User: The target is a DUF3291 domain-containing protein from bacteria: MTDYHLAELNIARFRLPMADPVNADFVNALDRVNALADGSEGFVWRLTGDAGNAMDIHAFADPNVAINMSVWRDIDALAAYTYRNPEHLAIMRRRKEWFEKMELSVVLWWVPAGHIPTVAEAIDRLERLRRTGPHAEAFTFSRPFPAPGQEAPEPVLDSCA

The starting nanobody, numbered sequentially, is: QVQLVESGGSLVQPGGSLRLSCAASGRTIRGYIIGWFRQAPGKEREFVAAIIVAIGFPNYADSAKGRFTLSRDNTKNTVYLQMNSLKPDDTAVYYCAADSIDLGPLGLLEPQYWGQGTQVTVSS

Co-folded model of the target and the binder:
Amino acid sequence: MTDYHLAELNIARFRLPMADPVNADFVNALDRVNALADGSEGFVWRLTGDAGNAMDIHAFADPNVAINMSVWRDIDALAAYTYRNPEHLAIMRRRKEWFEKMELSVVLWWVPAGHIPTVAEAIDRLERLRRTGPHAEAFTFSRPFPAPGQEAPEPVLDSCA
Amino acid sequence: QVQLVESGGSLVQPGGSLRLSCAASGRTIRGYIIGWFRQAPGKEREFVAAIIVAIGFPNYADSAKGRFTLSRDNTKNTVYLQMNSLKPDDTAVYYCAADSIDLGPLGLLEPQYWGQGTQVTVSS
Repeated sequence: MTDYHLAELNIARFRLPMADPVNADFVNALDRVNALADGSEGFVWRLTGDAGNAMDIHAFADPNVAINMSVWRDIDALAAYTYRNPEHLAIMRRRKEWFEKMELSVVLWWVPAGHIPTVAEAIDRLERLRRTGPHAEAFTFSRPFPAPGQEAPEPVLDSCA
Repeated sequence: QVQLVESGGSLVQPGGSLRLSCAASGRTIRGYIIGWFRQAPGKEREFVAAIIVAIGFPNYADSAKGRFTLSRDNTKNTVYLQMNSLKPDDTAVYYCAADSIDLGPLGLLEPQYWGQGTQVTVSS
């Protein structure tokens, strides 16, 4: 019997280099926001580098692209942190001060409980999302898919067009 | 392209209730985050509430918590905002808004689609 957890990768591109003073409020809030995630219901794991956050992890050629990755029990746990945490919301409301707008910058996928995703795995999932749109192995909050083996694909047809 | 049409705005007395509707057409609401913003005269537009339709996950601004409730009806392709215990400070034009692009932690509040607005006036 395999339980699954939900992995999430988000990327963002700074408008100016990370060390630029314009980014100070974001950078200074990062430890506090990450600590709140660590204490949230349903939190499992997050990507960290030497300083306890992911800012020194260089996954892309563009040095202004930052990544964050985390694992949660399920989508409800992740959504509660993302959209109901007041400090996280405060950062989200100010995001255009620091970051460029970017399409398809968040990807979700299921991993077996106990599996810790790698950065390479996560980038592959983002590329799959960008190439094919949301599907069972790479999806988004607005177009979620159930964990493997929990298929009840309700055939509620979208009347798209 | 989703189109959004609000309805239900009217004049109500303080303490009253009102239900706003946001009817969507062109696409089903299941692929969207749908929410409400409001703008009072001389003030910036502010977030009121939003729901991630596919998972039924609502969230509310502090000014709305405890008084306003979001709901969805997928069969009518409509999101509702039930507003109770209305105060004069709730007077505003209320806009329905939708975002089809999930930006995760960084992006809930940049809607791509907007309705025309519906006026809510709370006055004795």

Reply: All structures and outcomes here are computed predictions, not measurements.

User: Round 1 mutates the binder with Y32Q, P58D and D102F. What happens?

Reply: Y32 grazes target S142, P58's backbone hydrogen-bonds to target R84, and D102 in CDR3 hydrogen-bonds to the target's T140–S142 loop. The variant ranks far worse, with no reliable pose. Phenylalanine's inability to replace aspartate's bonds may contribute. The starting design remains the reference, the best so far.

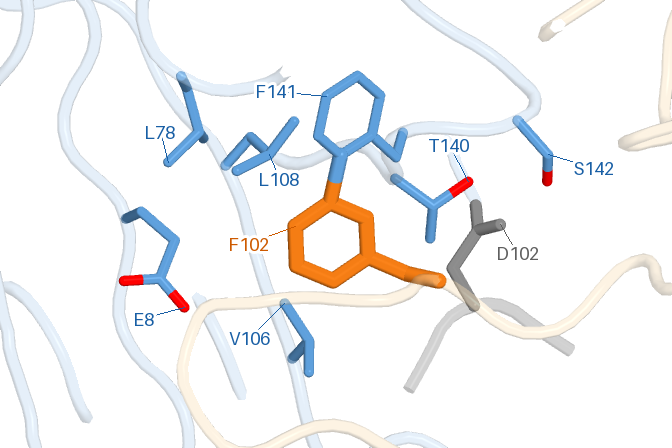
D102F is shown near target T140, F141 and S142, with the old side chain gray, the new orange and target residues blue. These views use one predicted model apiece and draw its polar contacts as dashes; a bond that most other predictions lack is treated as absent in the text.

User: Round 2 tries A54S, P58T and L109D.

Reply: A54 rests against target P144, P58 bonds to target R84, and L109 meets target R93. The trio outperforms in silico and becomes the reference. S54 adds a hydrogen bond to target F141's backbone, T58 keeps the backbone bond, and D109 puts negative charge beside target R93. Any could help.

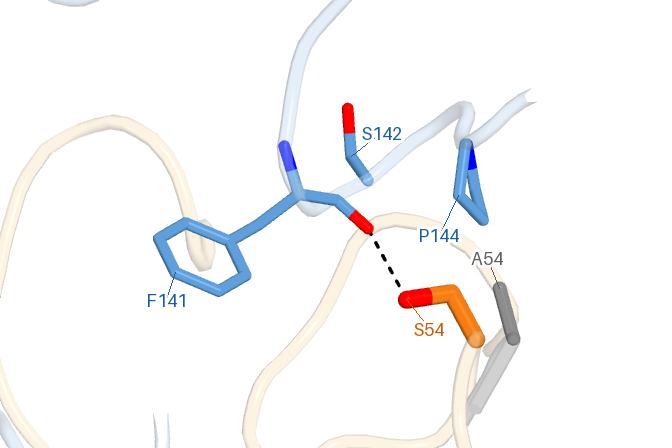
A54S is shown with target F141, S142 and P144.

User: What about I52L and D102L in round 3?

Reply: I52 touches target Y83, while D102 bonds to target T140 and S142. This pair ranks worse. L52 keeps its contact and L102's backbone bonds to target Y83, but that apparently cannot replace aspartate's loop bonds.

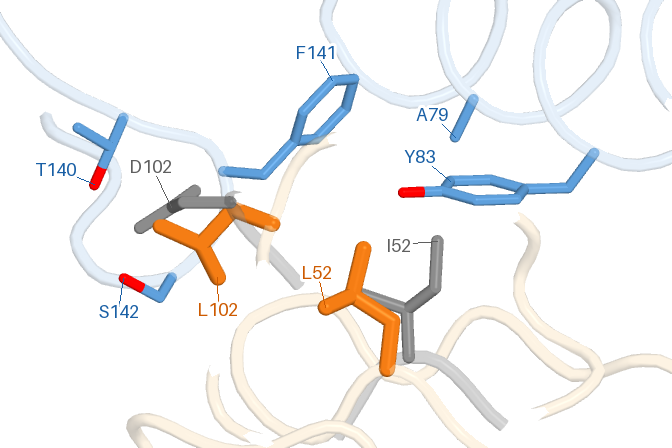
D102L and I52L appear with target Y83 and T140–S142.

User: Round 4 combines S54G, I55T and L108T.

Reply: S54 bonds to target F141, I55 nestles among target I75, F141 and P144, and L108 has no consistent partner. The combination underperforms badly in silico. No dependable pose emerges, though losing a hydroxyl and shrinking a hydrophobic side chain could loosen CDR2.

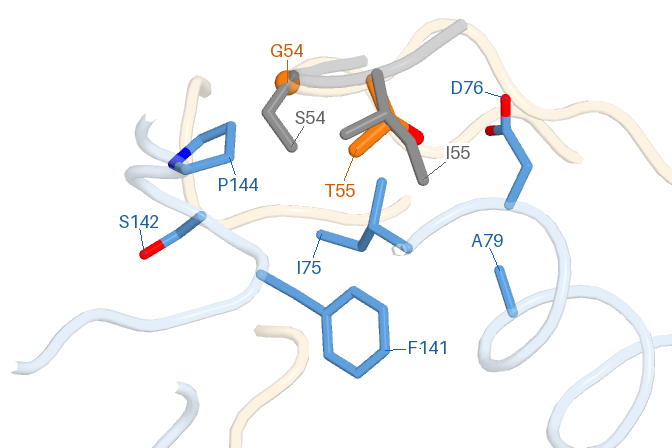
I55T and S54G are overlaid on the earlier pose near target I75, F141 and P144.

User: And R27Q, F57Y and T58I in round 5?

Reply: R27 brushes target C160, F57 lies against the target helix at A79, A80 and R84, and T58 bonds to target R84. The result ranks far worse, and its pose is too uncertain to explain why.

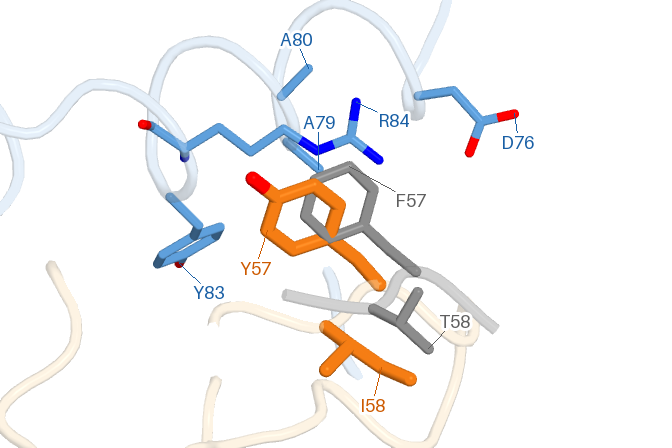
F57Y and T58I appear with target A79, A80 and R84.

User: Round 6 makes one mutation, I101P.

Reply: I101 contacts target Y83, F141 and S142. Proline is predicted to stabilize the complex and joins the reference. The pose shifts: the backbones of binder P101 and G104 bond to target Y83, and binder P105 reaches target T82 and H88. Proline's rigidity may favor this CDR3 shape.

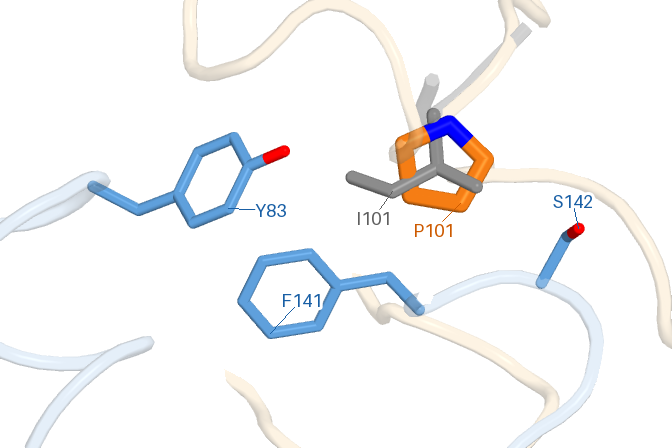
I101P is shown with target Y83, F141 and S142.

User: How do G56L, F57N and L106I fare in round 7?

Reply: G56 has no regular contact, F57 covers target A79, A80, Y83 and R84, and L106 meets target M92 and R95. The variant ranks far worse. L56 finds no partner, I106 makes only glancing contacts, and N57 retains just target A79, probably leaving the helix poorly covered.

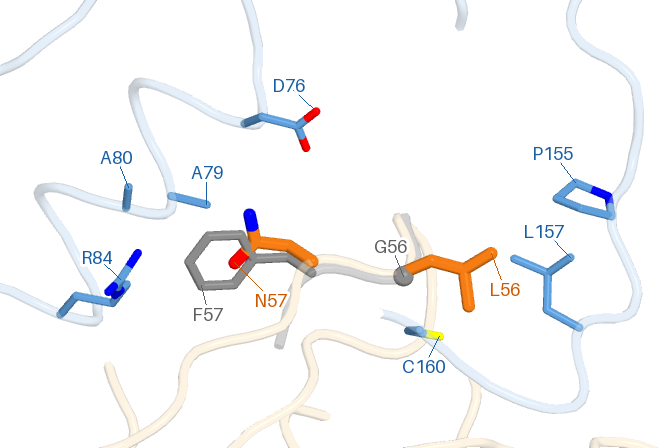
F57N and G56L appear with target A79, A80 and R84.

User: Round 8 takes L106I alone.

Reply: L106 sits against target M92 and R95. The ranking hardly moves, so the reference stays. I106 only skims target R95, and binder G104 loses its bond to target Y83. This tolerance points toward the CDR2 mutations in round 7.

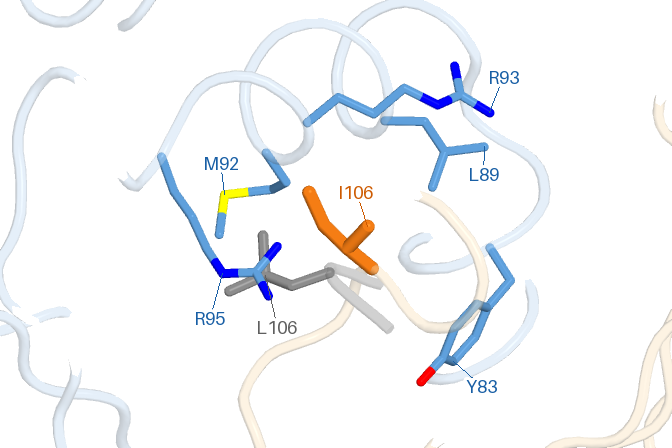
L106I is shown with target L89, M92 and R95.

User: Round 9 pairs G56L with F57Y.

Reply: G56 lacks a partner, while F57 covers the target helix. The pair underperforms in silico. L56 adds no contact, and Y57 keeps target A79 and A80 but loses Y83 and R84. The hydroxyl may fit poorly, or replacing glycine may strain CDR2.

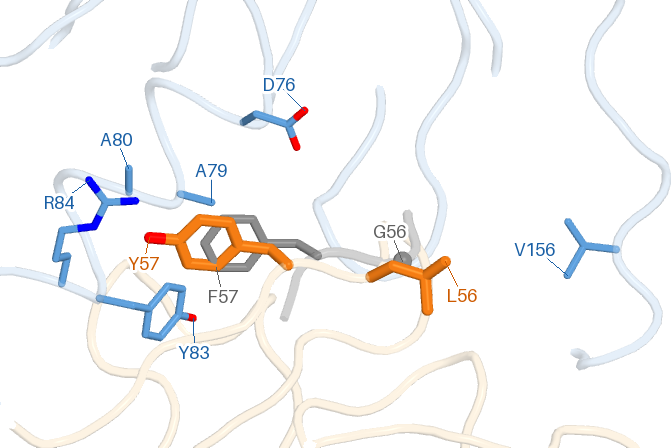
F57Y and G56L appear with target A79, A80, Y83 and R84.

User: What do F57N, G104T and E110V do in round 10?

Reply: F57 lies on the helix, G104 bonds to target Y83, and E110 forms a salt bridge with target K96. Together the mutations are predicted to destabilize the complex severely. N57 holds only target A79, while T104 and V110 disengage, so the damage is plausibly shared.

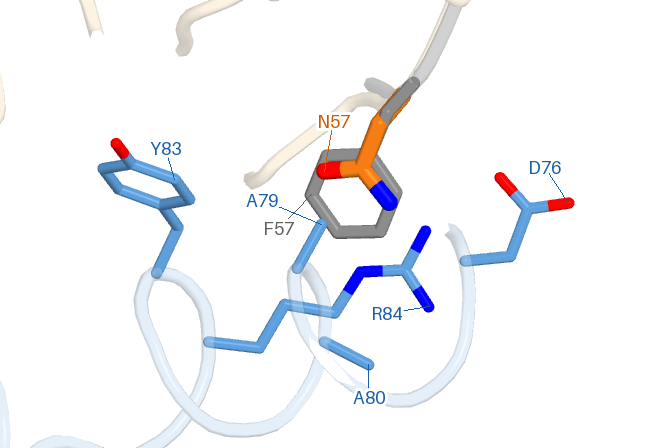
F57N is shown with target A79, A80, Y83 and R84.

User: And F57L by itself in round 11?

Reply: F57 spans target A79, A80, Y83 and R84. Leucine ranks worse. It loses target Y83, and binder I55, G104 and L106 each lose a contact too. Hydrophobicity alone seems insufficient without the broad ring.

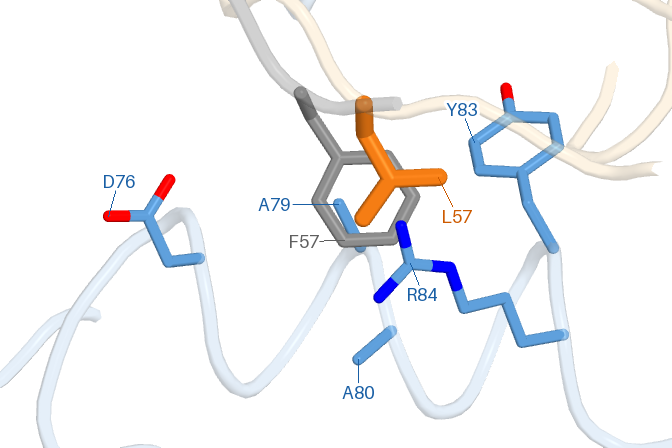
F57L appears with target A79, A80, Y83 and R84.

User: Round 12 brings I55F and E110T.

Reply: I55 touches target I75, F141 and P144, and E110 pairs with target K96. This variant underperforms heavily in silico. The pose shifts, binder S54 and T58 lose their hydrogen bonds, and T110 trades the salt bridge for a backbone bond to target K101. F55's bulk or the missing charge could be responsible.

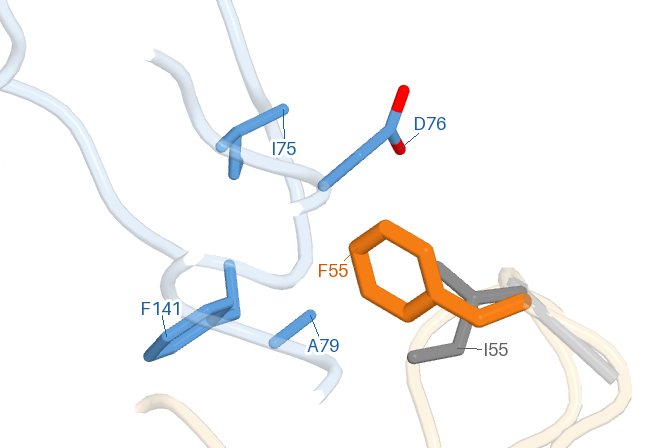
I55F is shown near target I75, A79 and F141, with the old binder overlaid on the new pose.

User: What follows from G31L, L103N and E110D in round 13?

Reply: G31 and L103 lightly touch target S142 and M102, respectively, and E110 pairs with target K96. The set ranks better and becomes the reference. N103 hydrogen-bonds to target L104 and S105, while binder D102 and G104 gain backbone bonds along target S105–V106. L31 stays peripheral and D110 remains against target K96. The added bonds likely help, though no mutation is isolated.

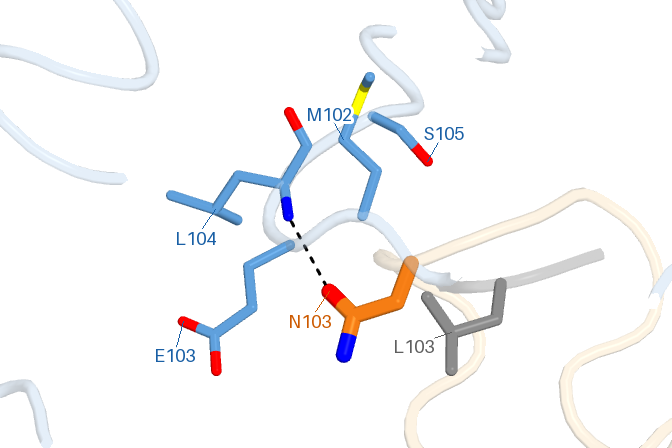
L103N appears with target M102–S105.

User: Round 14 tries I55L, T58Q and D102L.

Reply: I55 contacts target I75 and P144, T58 bonds to target R84, and D102 links target S105–V106 with T140–S142. The variant ranks far worse. L55 and Q58 stay engaged, but L102 loses the bonds to target T140–S142, and binder N103 loses its bonds too. That disrupted network is the likeliest cause.

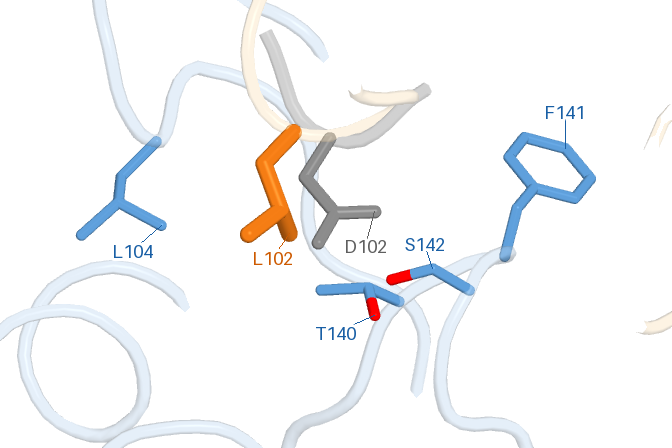
D102L is shown with target L104 and T140–S142.

User: How about L106I and P111L in round 15?

Reply: L106 now touches target Y83, L89, M92 and R93, and P111 has no lasting contact. The pair outperforms in silico, giving a new reference. I106 touches only lightly and L111 has no partner, but binder S54 regains target P144 and binder L108 meets target Y83. The benefit may be indirect, through loop shape.

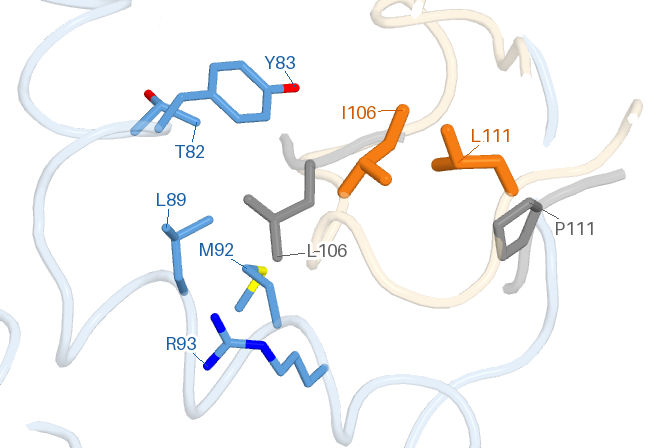
L106I and P111L appear with target Y83, L89, M92 and R93.

User: Round 16 takes I52L alone.

Reply: I52 rests on target Y83. The variant ranks about level, leaving the reference unchanged. L52 contacts target F141 instead, apparently an even trade. This hints that D102L drove round 3's result, although the background differs.

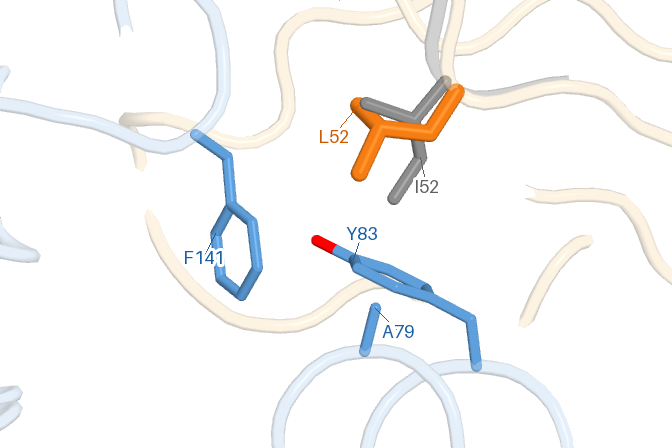
I52L is shown with target A79, Y83 and F141.

User: Round 17 combines I33L, D102Y and G107A.

Reply: I33 contacts target Y83, D102 holds its hydrogen-bond network, and G107 skims target L89, M92 and R93. The mutations are predicted to destabilize the complex greatly. L33 and A107 make similar contacts, but the pose shifts, Y102 disengages, and binder N103 and G104 lose bonds to target S105. Tyrosine probably cannot fit aspartate's site.

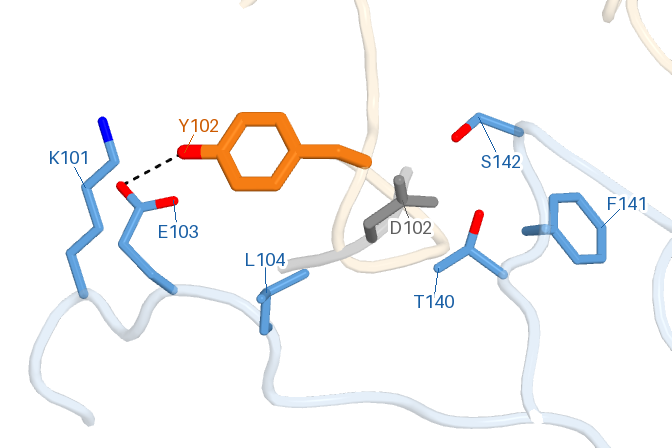
D102Y appears with target L104 and T140–S142.

User: Which design is best overall?

Reply: The round 15 design, which ranks far better than the start and has a confidently predicted interface. It carries G31L, A54S, P58T, I101P, L103N, L106I, L109D, E110D and P111L: QVQLVESGGSLVQPGGSLRLSCAASGRTIRLYIIGWFRQAPGKEREFVAAIIVSIGFTNYADSAKGRFTLSRDNTKNTVYLQMNSLKPDDTAVYYCAADSPDNGPIGLDDLQYWGQGTQVTVSS

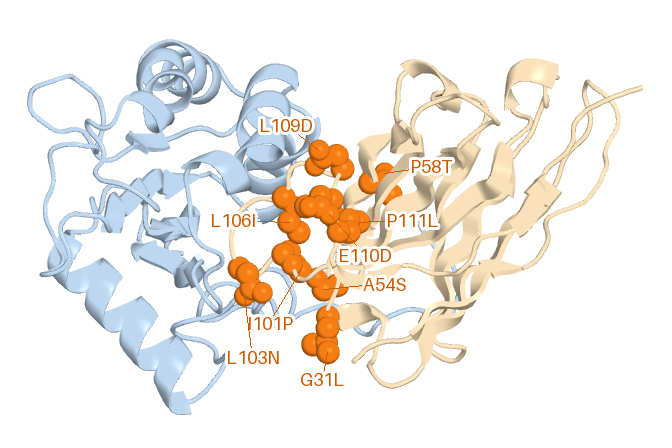
The whole complex shows the target in pale blue and the binder in pale orange, with mutated side chains as orange spheres.

User: What does this target want from a binder?

Reply: In CDR2, the predictions favor hydrophobic side chains of particular shapes: F57 on the target's A79–R84 helix, and I55 among target I75, F141 and P144. Beside them, a small hydroxyl at binder 54 and the backbone at 58 supply hydrogen bonds.

In CDR3, they favor proline at 101, aspartate at 102 for the target's T140–S142 loop, and asparagine at 103 along target E103–S105. Binder P105 and L108 add nonpolar contacts, while acidic residues at 109 and 110 face target R93 and K96. Support for S54, N103, D109 and D110 comes only from combined mutations.

Binder positions 52 and 106 tolerate leucine or isoleucine. The predictions argue against hydrophobic or aromatic residues at 102, and every variant that replaces F57 or I55, or removes the charge at 110, ranks worse, though most carry other mutations too.